User: The target is the ribonuclease VapC from Actinomycetota, and the binder is a 75-residue minibinder.

Target sequence: MELRDAGARRWLLLDKSALARSGRLDPALGSPCLCAITRLEMLYSARSADAYEQLETELDVFHELSIDAETIAIARTAQRELAAQAHHRVPIPDLLIAACAQQHQAALLHLDRHYDVLARVLAFTPLRLEPRSPAVGG

Starting binder: MFRKRLRILKEMRSSMSDEEYLEKQIKLMREFLDFYKEMKKNDPDKAEVYEEYINFLSVIISYLEIKLEEVREKQ

Modelled complex:
Amino acid sequence: MELRDAGARRWLLLDKSALARSGRLDPALGSPCLCAITRLEMLYSARSADAYEQLETELDVFHELSIDAETIAIARTAQRELAAQAHHRVPIPDLLIAACAQQHQAALLHLDRHYDVLARVLAFTPLRLEPRSPAVGG
Amino acid sequence: MFRKRLRILKEMRSSMSDEEYLEKQIKLMREFLDFYKEMKKNDPDKAEVYEEYINFLSVIISYLEIKLEEVREKQ
């Protein structure tokens, strides 16, 4: 009898909004990870070499999902489909992050309405962040 | 200040068990968190920026705590 190993937890891809607003993570949602796009977006905000190095070391704790030619192909197909639906411009970073989530069968934790649009043309599991808990400091 | 402490801890990685490294990472991240909570209190003009860092550090700590528990369960 072949049973799929359900003990392998799915990836939980965190976008920049999740990193900025989530606070504590629910382990039941999946194994946290980033893609390279989100790493670059976070590092873009650093205003000095020292700040960049510190943030880089902090981000290095997370596992990273690959961006490759398949990711780009998925993103291009999704963009074409959105254009056919007269949807304008979903930001390129969001498009690539969602394509990465589909490629790796990941859930995506976010607080950004663009992923609701992307979910119409991509097969990833969007998990929209609820308003943040008051225990942010704790 | 924190950058140097992060660098030193990373350089010492090979001299520690996974559990010890995770524990030290969590401790250091909690010190960062406490620092940014004080900065938010003392500099309301930048409160939103500090809040984002507080949330980010909370995500990191949460991840590290999950990993630490996994390491302890394998022992």

What is the binding site like?

Model: It is a largely helical surface where target Leu19, Leu25, Val61 and Phe62 lie alongside acidic residues such as Asp50, Glu53 and Glu58. The binder starts with its first and third helices against it. All structures and binding effects here are computed predictions, and none is measured.

User: The first candidate has Lys10Met in binder helix 1, with Val59Leu and Ser62Phe in helix 3. Lys10 forms a salt bridge with target Asp60, Val59 touches target Leu19 and Phe62, and Ser62 hydrogen-bonds to the backbone of target Leu25. Do these mutations make association less stable?

Model: Yes, predicted association becomes less stable, so the starting design remains the parent, the best so far. Leu59 keeps the same neighbours and the new phenylalanine meets target Leu25, Pro27 and Pro32, but the salt bridge and hydrogen bond disappear. The added packing may not repay those losses.

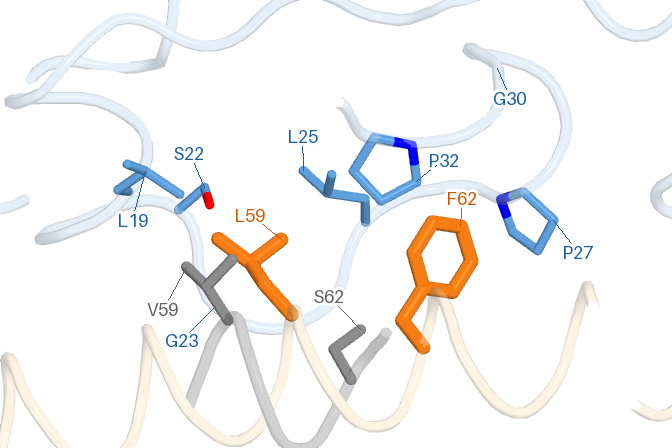
Val59Leu and Ser62Phe near target Leu19, Leu25 and Pro27, with old side chains gray, new ones orange and target residues blue. Throughout, dashed lines are the polar contacts of just the one model drawn; the text goes by what most predictions agree on, which may be fewer bonds.

User: Glu70, late in helix 3, pairs with target Arg9. Is Glu70Asp favourable or unfavourable for binding?

Model: Neither; it looks neutral in the prediction, and the parent stays. The shorter acid still reaches target Arg9, which probably explains the tolerance.

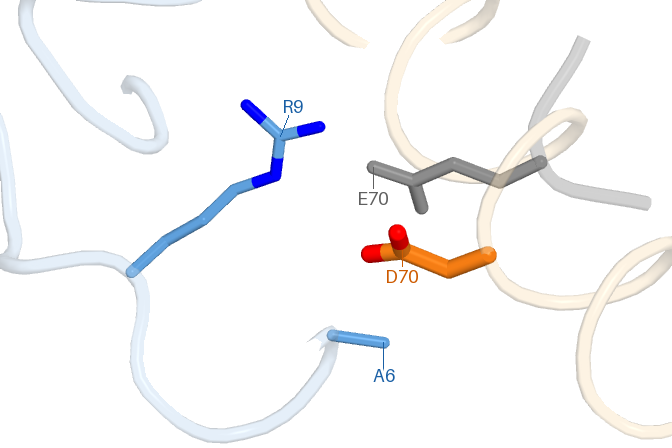
Glu70Asp near target Ala6 and Arg9.

User: Tyr63 rests against target Pro32, Val61 and Phe62. Would the binder bind better or worse after Tyr63Asp plus Glu70Tyr, which replaces the partner of target Arg9?

Model: Far worse, by the prediction. No reliable pose emerges, so the new contacts are unknown. Placing a charge against a nonpolar patch is plausibly costly, though removing the salt bridge may contribute.

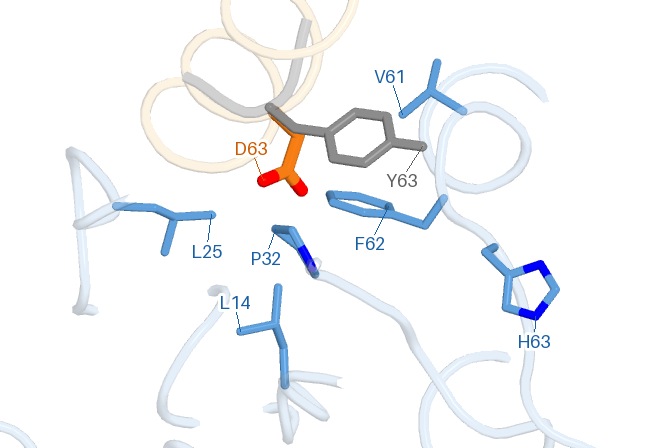
Tyr63Asp laid onto the parent's pose, near target Pro32, Val61 and Phe62.

User: Next come Lys37Pro, Phe56Trp and Val59Ile. Lys37, in helix 2, has no lasting target contact, Phe56 sits among target Leu19, Met42, Leu55 and Leu59, and Val59 also touches that Leu19. Is this candidate better, worse or the same as the parent?

Model: Worse, as modelled. Trp56 keeps only target Leu19 and Leu55, and Ile59 loses target Gly23 and Phe62. Tryptophan may be too bulky, and proline may disturb helix 2.

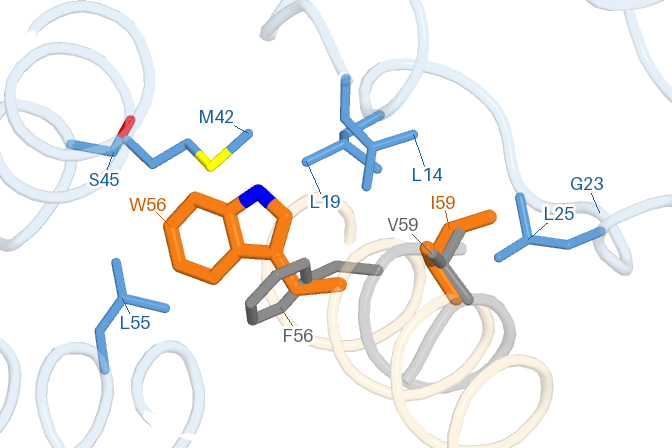
Phe56Trp and Val59Ile near target Leu19, Leu25, Met42 and Leu55.

User: Lys37His and Phe56Ser change that same non-contacting lysine and well-packed ring. Do they reduce the binder's hold?

Model: Yes, the predicted hold is reduced. Ser56 only grazes target Leu19, Met42 and Leu55, and seems too small and polar for this hydrophobic pocket.

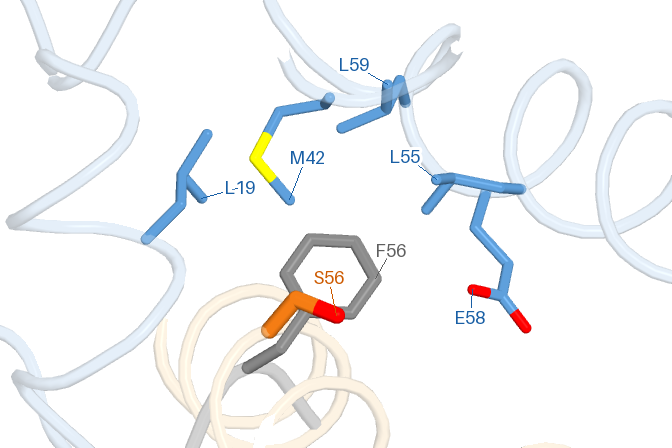
Phe56Ser near target Leu19, Met42 and Leu55.

User: Glu51 brushes target Arg132. Does Glu51Asp, with Phe56Asn at the same pocket, make association less stable?

Model: Yes, it is expected to be less stable. Asp51 has no regular partner, and Asn56 scarcely reaches target Met42 and Leu55. Losing the phenylalanine's fit is again the likely cost.

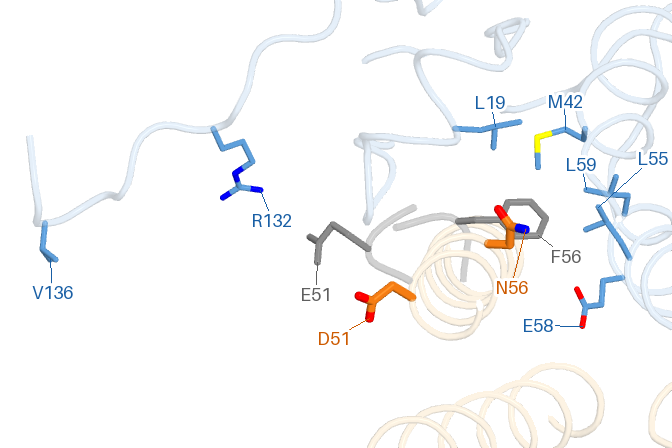
Phe56Asn and Glu51Asp with target Met42, Leu55 and Arg132.

User: In helix 3, Ser58 lies against target Gly23 and Leu64 against target Val61. Are Ser58Leu and Leu64Trp together favourable or unfavourable?

Model: Strongly unfavourable in the prediction. Leu58 still meets target Gly23, but Trp64 loses contact and the binder shifts. The large ring may not fit where leucine did, though neither mutation is tested alone.

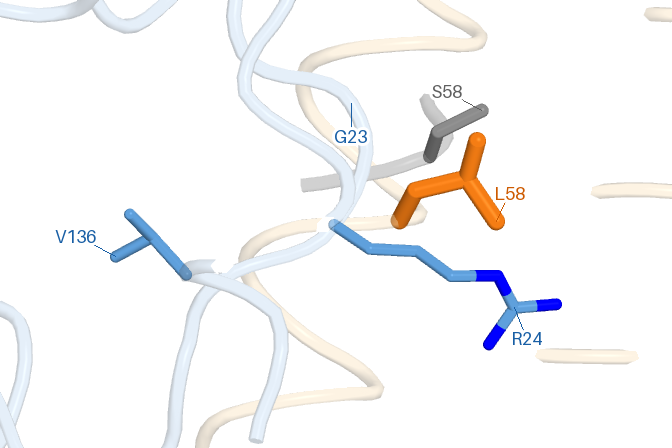
Ser58Leu near target Gly23 and Arg24.

User: Ile54, also in helix 3, has no consistent target contact. Would binding be better or worse after Ile54Val?

Model: Neither; predicted binding is similar, so the parent stays. Valine also sits off the interface, where a slightly smaller side chain presumably matters little.

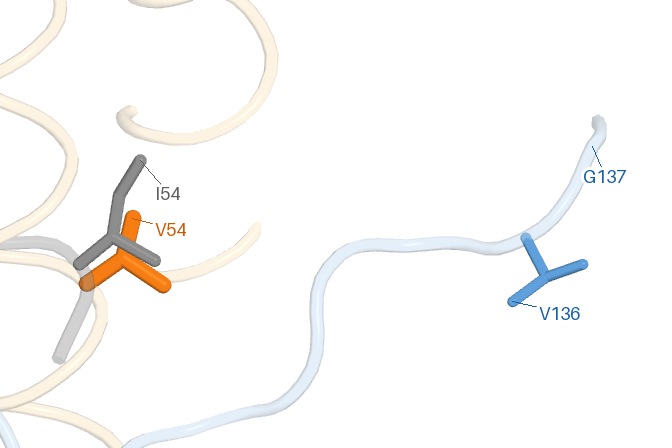
Ile54Val with target Val136 and Gly137.

User: Asp45 is in a binder loop without target contact, Ser58 touches target Gly23, and Ile66 touches target Pro27. How does a candidate with Asp45Gly, Ser58Glu and Ile66Tyr compare with the parent?

Model: It is predicted to bind better and becomes the parent. Binder Glu58 and Tyr66 keep their predecessors' partners, and Gly45 has none, so the contacts don't explain the gain.

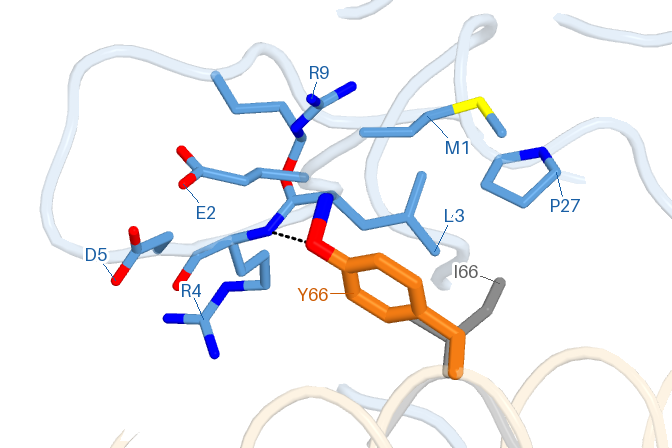
Ile66Tyr near target Leu3, Arg9 and Pro27.

User: Binder Glu58 touches target Gly23, while Ile60 and Tyr63 both cover target Val61 and Phe62. Do Glu58Gln, Ile60Val and Tyr63Glu loosen the hold?

Model: Yes, the modelled hold is greatly reduced, with no dependable pose. An acid at position 63 is again a suspect, given its nonpolar surroundings.

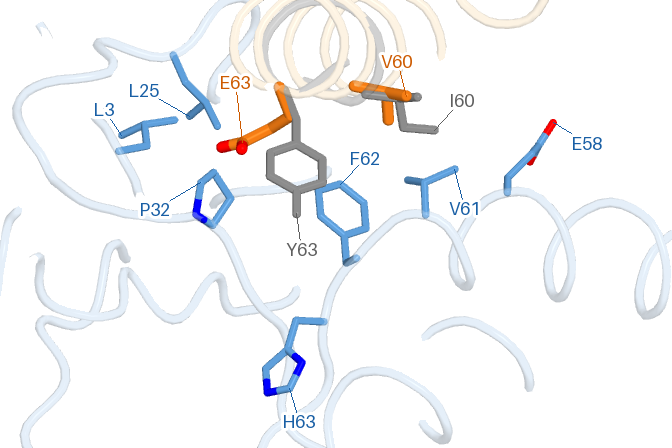
Tyr63Glu and Ile60Val laid onto the parent's pose, near target Pro32, Val61 and Phe62.

User: Ile60Gln and Tyr63Ser replace the same pair over target Val61 and Phe62, while Lys74Asn changes a non-contacting residue near the binder's end. Is association less stable?

Model: Yes, far less stable by computation, and the binder cannot be placed with confidence. Two polar replacements probably leave this hydrophobic patch poorly covered.

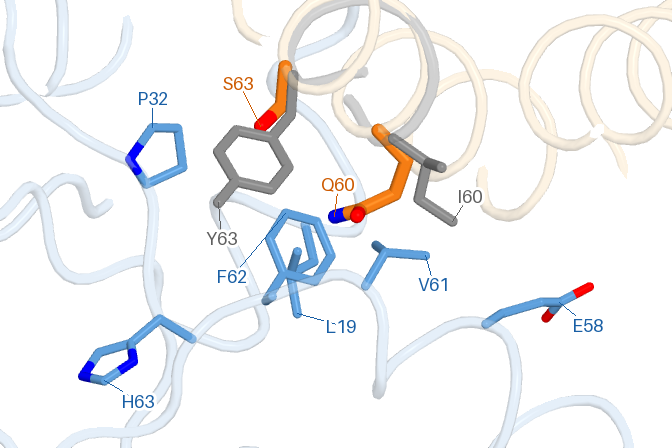
Ile60Gln and Tyr63Ser laid onto the parent's pose, near target Pro32, Val61 and Phe62.

User: Binder Glu52 leans on target Ala20, and binder Glu58 on target Gly23. Is Glu52Gln with Glu58Arg favourable or unfavourable?

Model: Very unfavourable, as predicted. Arg58 stays on target Gly23, but Gln52 disengages and binder Arg7 loses its salt bridge to target Glu53. The more positive surface might suit target Arg21 and Arg24 poorly, but the cause is uncertain.

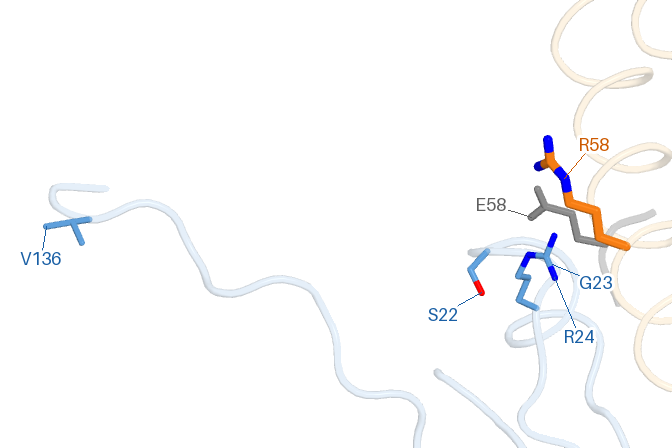
Glu58Arg near target Ser22, Gly23 and Arg24.

User: Leu57 in helix 3 only skims target Glu58. Would the binder do better or worse after Leu57Ala?

Model: Much worse, according to the prediction. Ala57 loses touch, and binder Tyr53 loses hydrogen bonds to target Gln54 and Glu58. The leucine may support the binder's own packing and so position its neighbours.

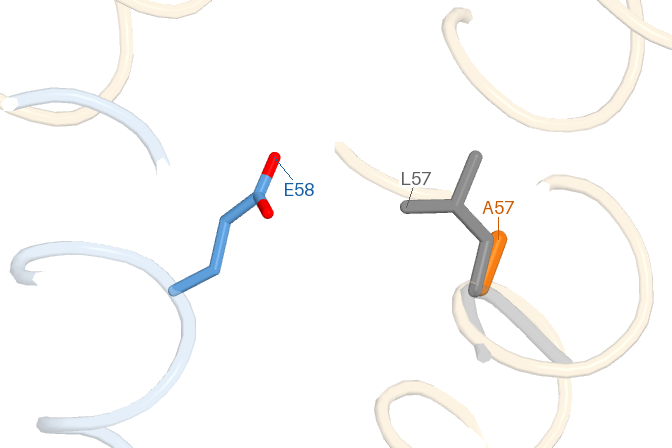
Leu57Ala near target Glu58.

User: Gln25 in helix 2 hardly reaches target Val61. Is Gln25Phe better, worse or the same as the parent?

Model: Better in predicted binding, and it is carried forward. Phe25 packs against target Val61, probably giving that nonpolar side chain a more suitable partner. In helix 1, Arg7 gains a salt bridge to target Asp50 while Lys10 loses its own.

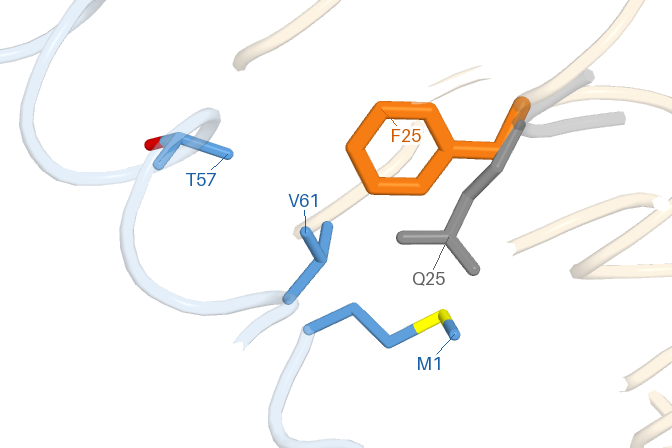
Gln25Phe near target Thr57 and Val61.

User: Phe32 in helix 2 touches target Gln54, and Tyr63 now touches target Pro32 and Phe62. Do Phe32Asp and Tyr63Ile weaken the hold?

Model: No, the predicted hold becomes firmer, and both join the parent. Ile63 covers target Pro32, Val61 and Phe62, suggesting that a nonpolar side chain suffices without a ring. Asp32 hydrogen-bonds to target Gln54, although it sits near the like charge of target Glu58. Either mutation could supply the gain.

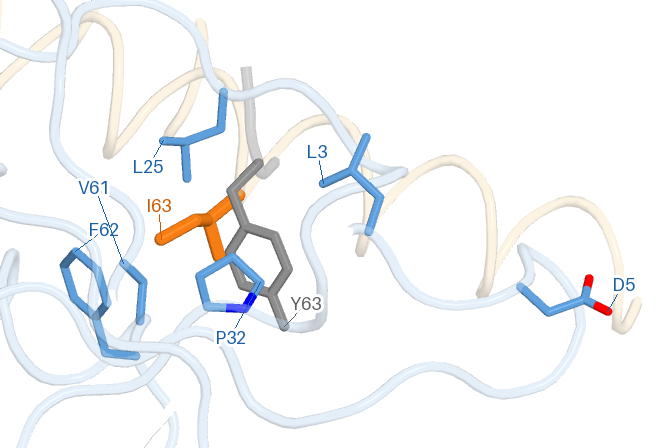
Tyr63Ile near target Pro32, Val61 and Phe62.

User: Val59 now meets target Gly23, Leu25 and Phe62, and Ile60 meets target Glu58, Val61 and Phe62. Do Val59Ile and Ile60Val destabilise association?

Model: No, modelled association becomes more stable, making this the parent. Ile59 additionally reaches target Leu14 and Leu19, while Val60 keeps only target Phe62. Fuller packing at 59 may outweigh the trimming at 60. Both mutations appear in earlier, poorer candidates, so their companions probably matter.

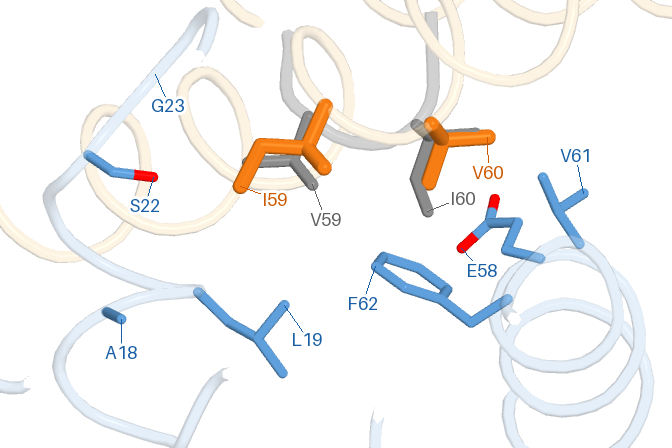
Val59Ile and Ile60Val near target Leu19, Gly23 and Phe62.

User: Lys37 remains off the interface, and Tyr66 now rests on target Leu3. Are Lys37Trp and Tyr66Val favourable or unfavourable?

Model: Neither; the pair is predicted to be neutral and is not kept. Neither new residue holds a target contact, so the tyrosine's packing seems dispensable.

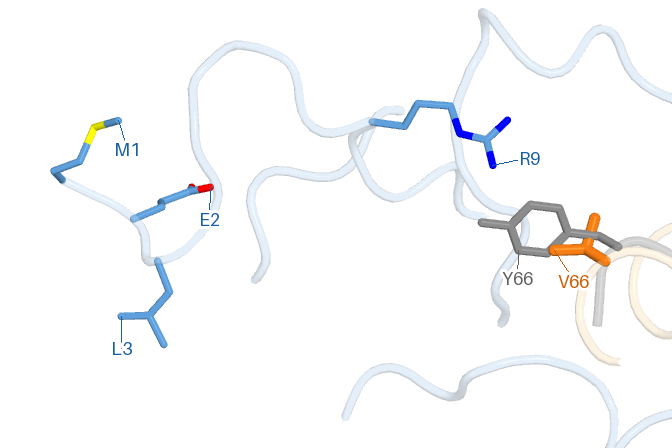
Tyr66Val near target Leu3 and Arg9.

User: Lys4 in helix 1 has no target partner, binder Glu58 touches target Gly23, and Ile59 sits among target Leu14, Leu19, Leu25 and Phe62. Would binding be better or worse after Lys4Ala, Glu58Lys and Ile59Leu?

Model: Neither; it is expected to be similar, and the parent stands. Binder Leu59 keeps only target Leu25 and Phe62, with no evident net cost. Lys58 stays on target Gly23, so positive charge at 58 alone is unlikely to explain the earlier arginine result.

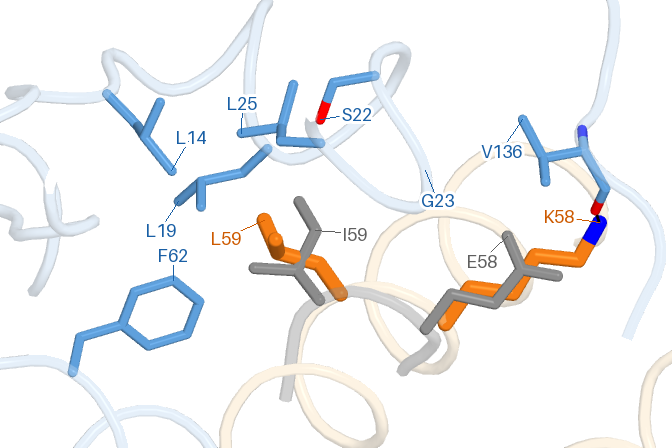
Ile59Leu and Glu58Lys near target Gly23, Leu25 and Phe62.

User: Lys37Leu and Tyr66Trp again replace the non-contacting lysine and the tyrosine on target Leu3. Is this candidate better, worse or the same?

Model: About the same in the prediction, so the parent is retained. Trp66 spreads over target Leu25, Asp26, Pro27 and Pro32, while binder Val60 loses target Phe62. The changes may offset each other.

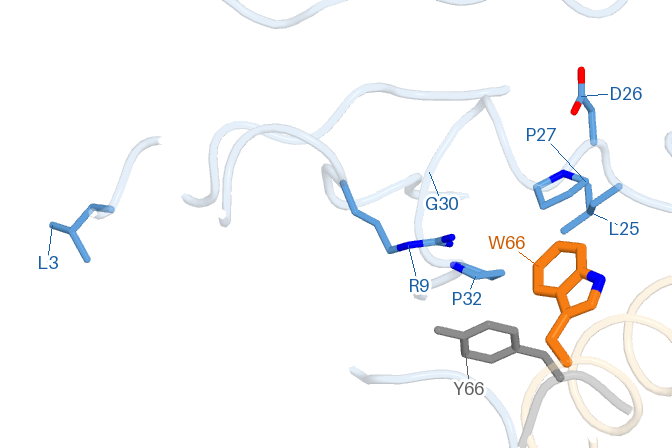
Tyr66Trp near target Leu25, Asp26, Pro27 and Pro32.

User: Which design is best overall?

Model: It carries Gln25Phe, Phe32Asp, Asp45Gly, Ser58Glu, Val59Ile, Ile60Val, Tyr63Ile and Ile66Tyr, and is predicted to bind far better than the start.

Final binder: MFRKRLRILKEMRSSMSDEEYLEKFIKLMREDLDFYKEMKKNDPGKAEVYEEYINFLEIVISILEYKLEEVREKQ

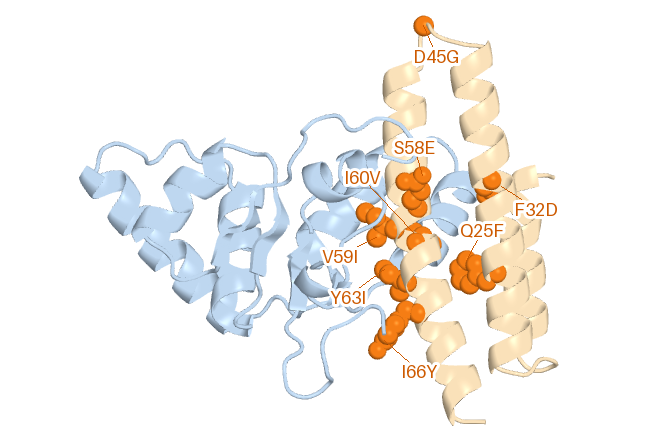
The final complex, with the target pale blue, the binder pale orange and side chains that differ from the start as orange spheres.

User: What does this target want from a binder?

Model: The predictions favour a hydrophobic face on helix 3: Phe56 among target Leu19, Met42 and Leu55, aliphatic residues at 59 and 60 against target Phe62, and a hydrophobic residue such as isoleucine at 63. They also favour Phe25 and Leu64 on target Val61, with Leu57 kept as likely support. Around this core, the best design has Arg7 paired with target Asp50 and Glu53, Asp32 bonded to target Gln54, and Glu52 against target Ala20.

Binder positions 37, 54, 66 and 70 tolerate at least some change. The predictions argue against small polar residues or tryptophan at 56, acids or serine at 63, and alanine at 57, and more tentatively against glutamine at 52 or 60 and tryptophan at 64. Of these warnings, only the one at 57 rests on a single mutation.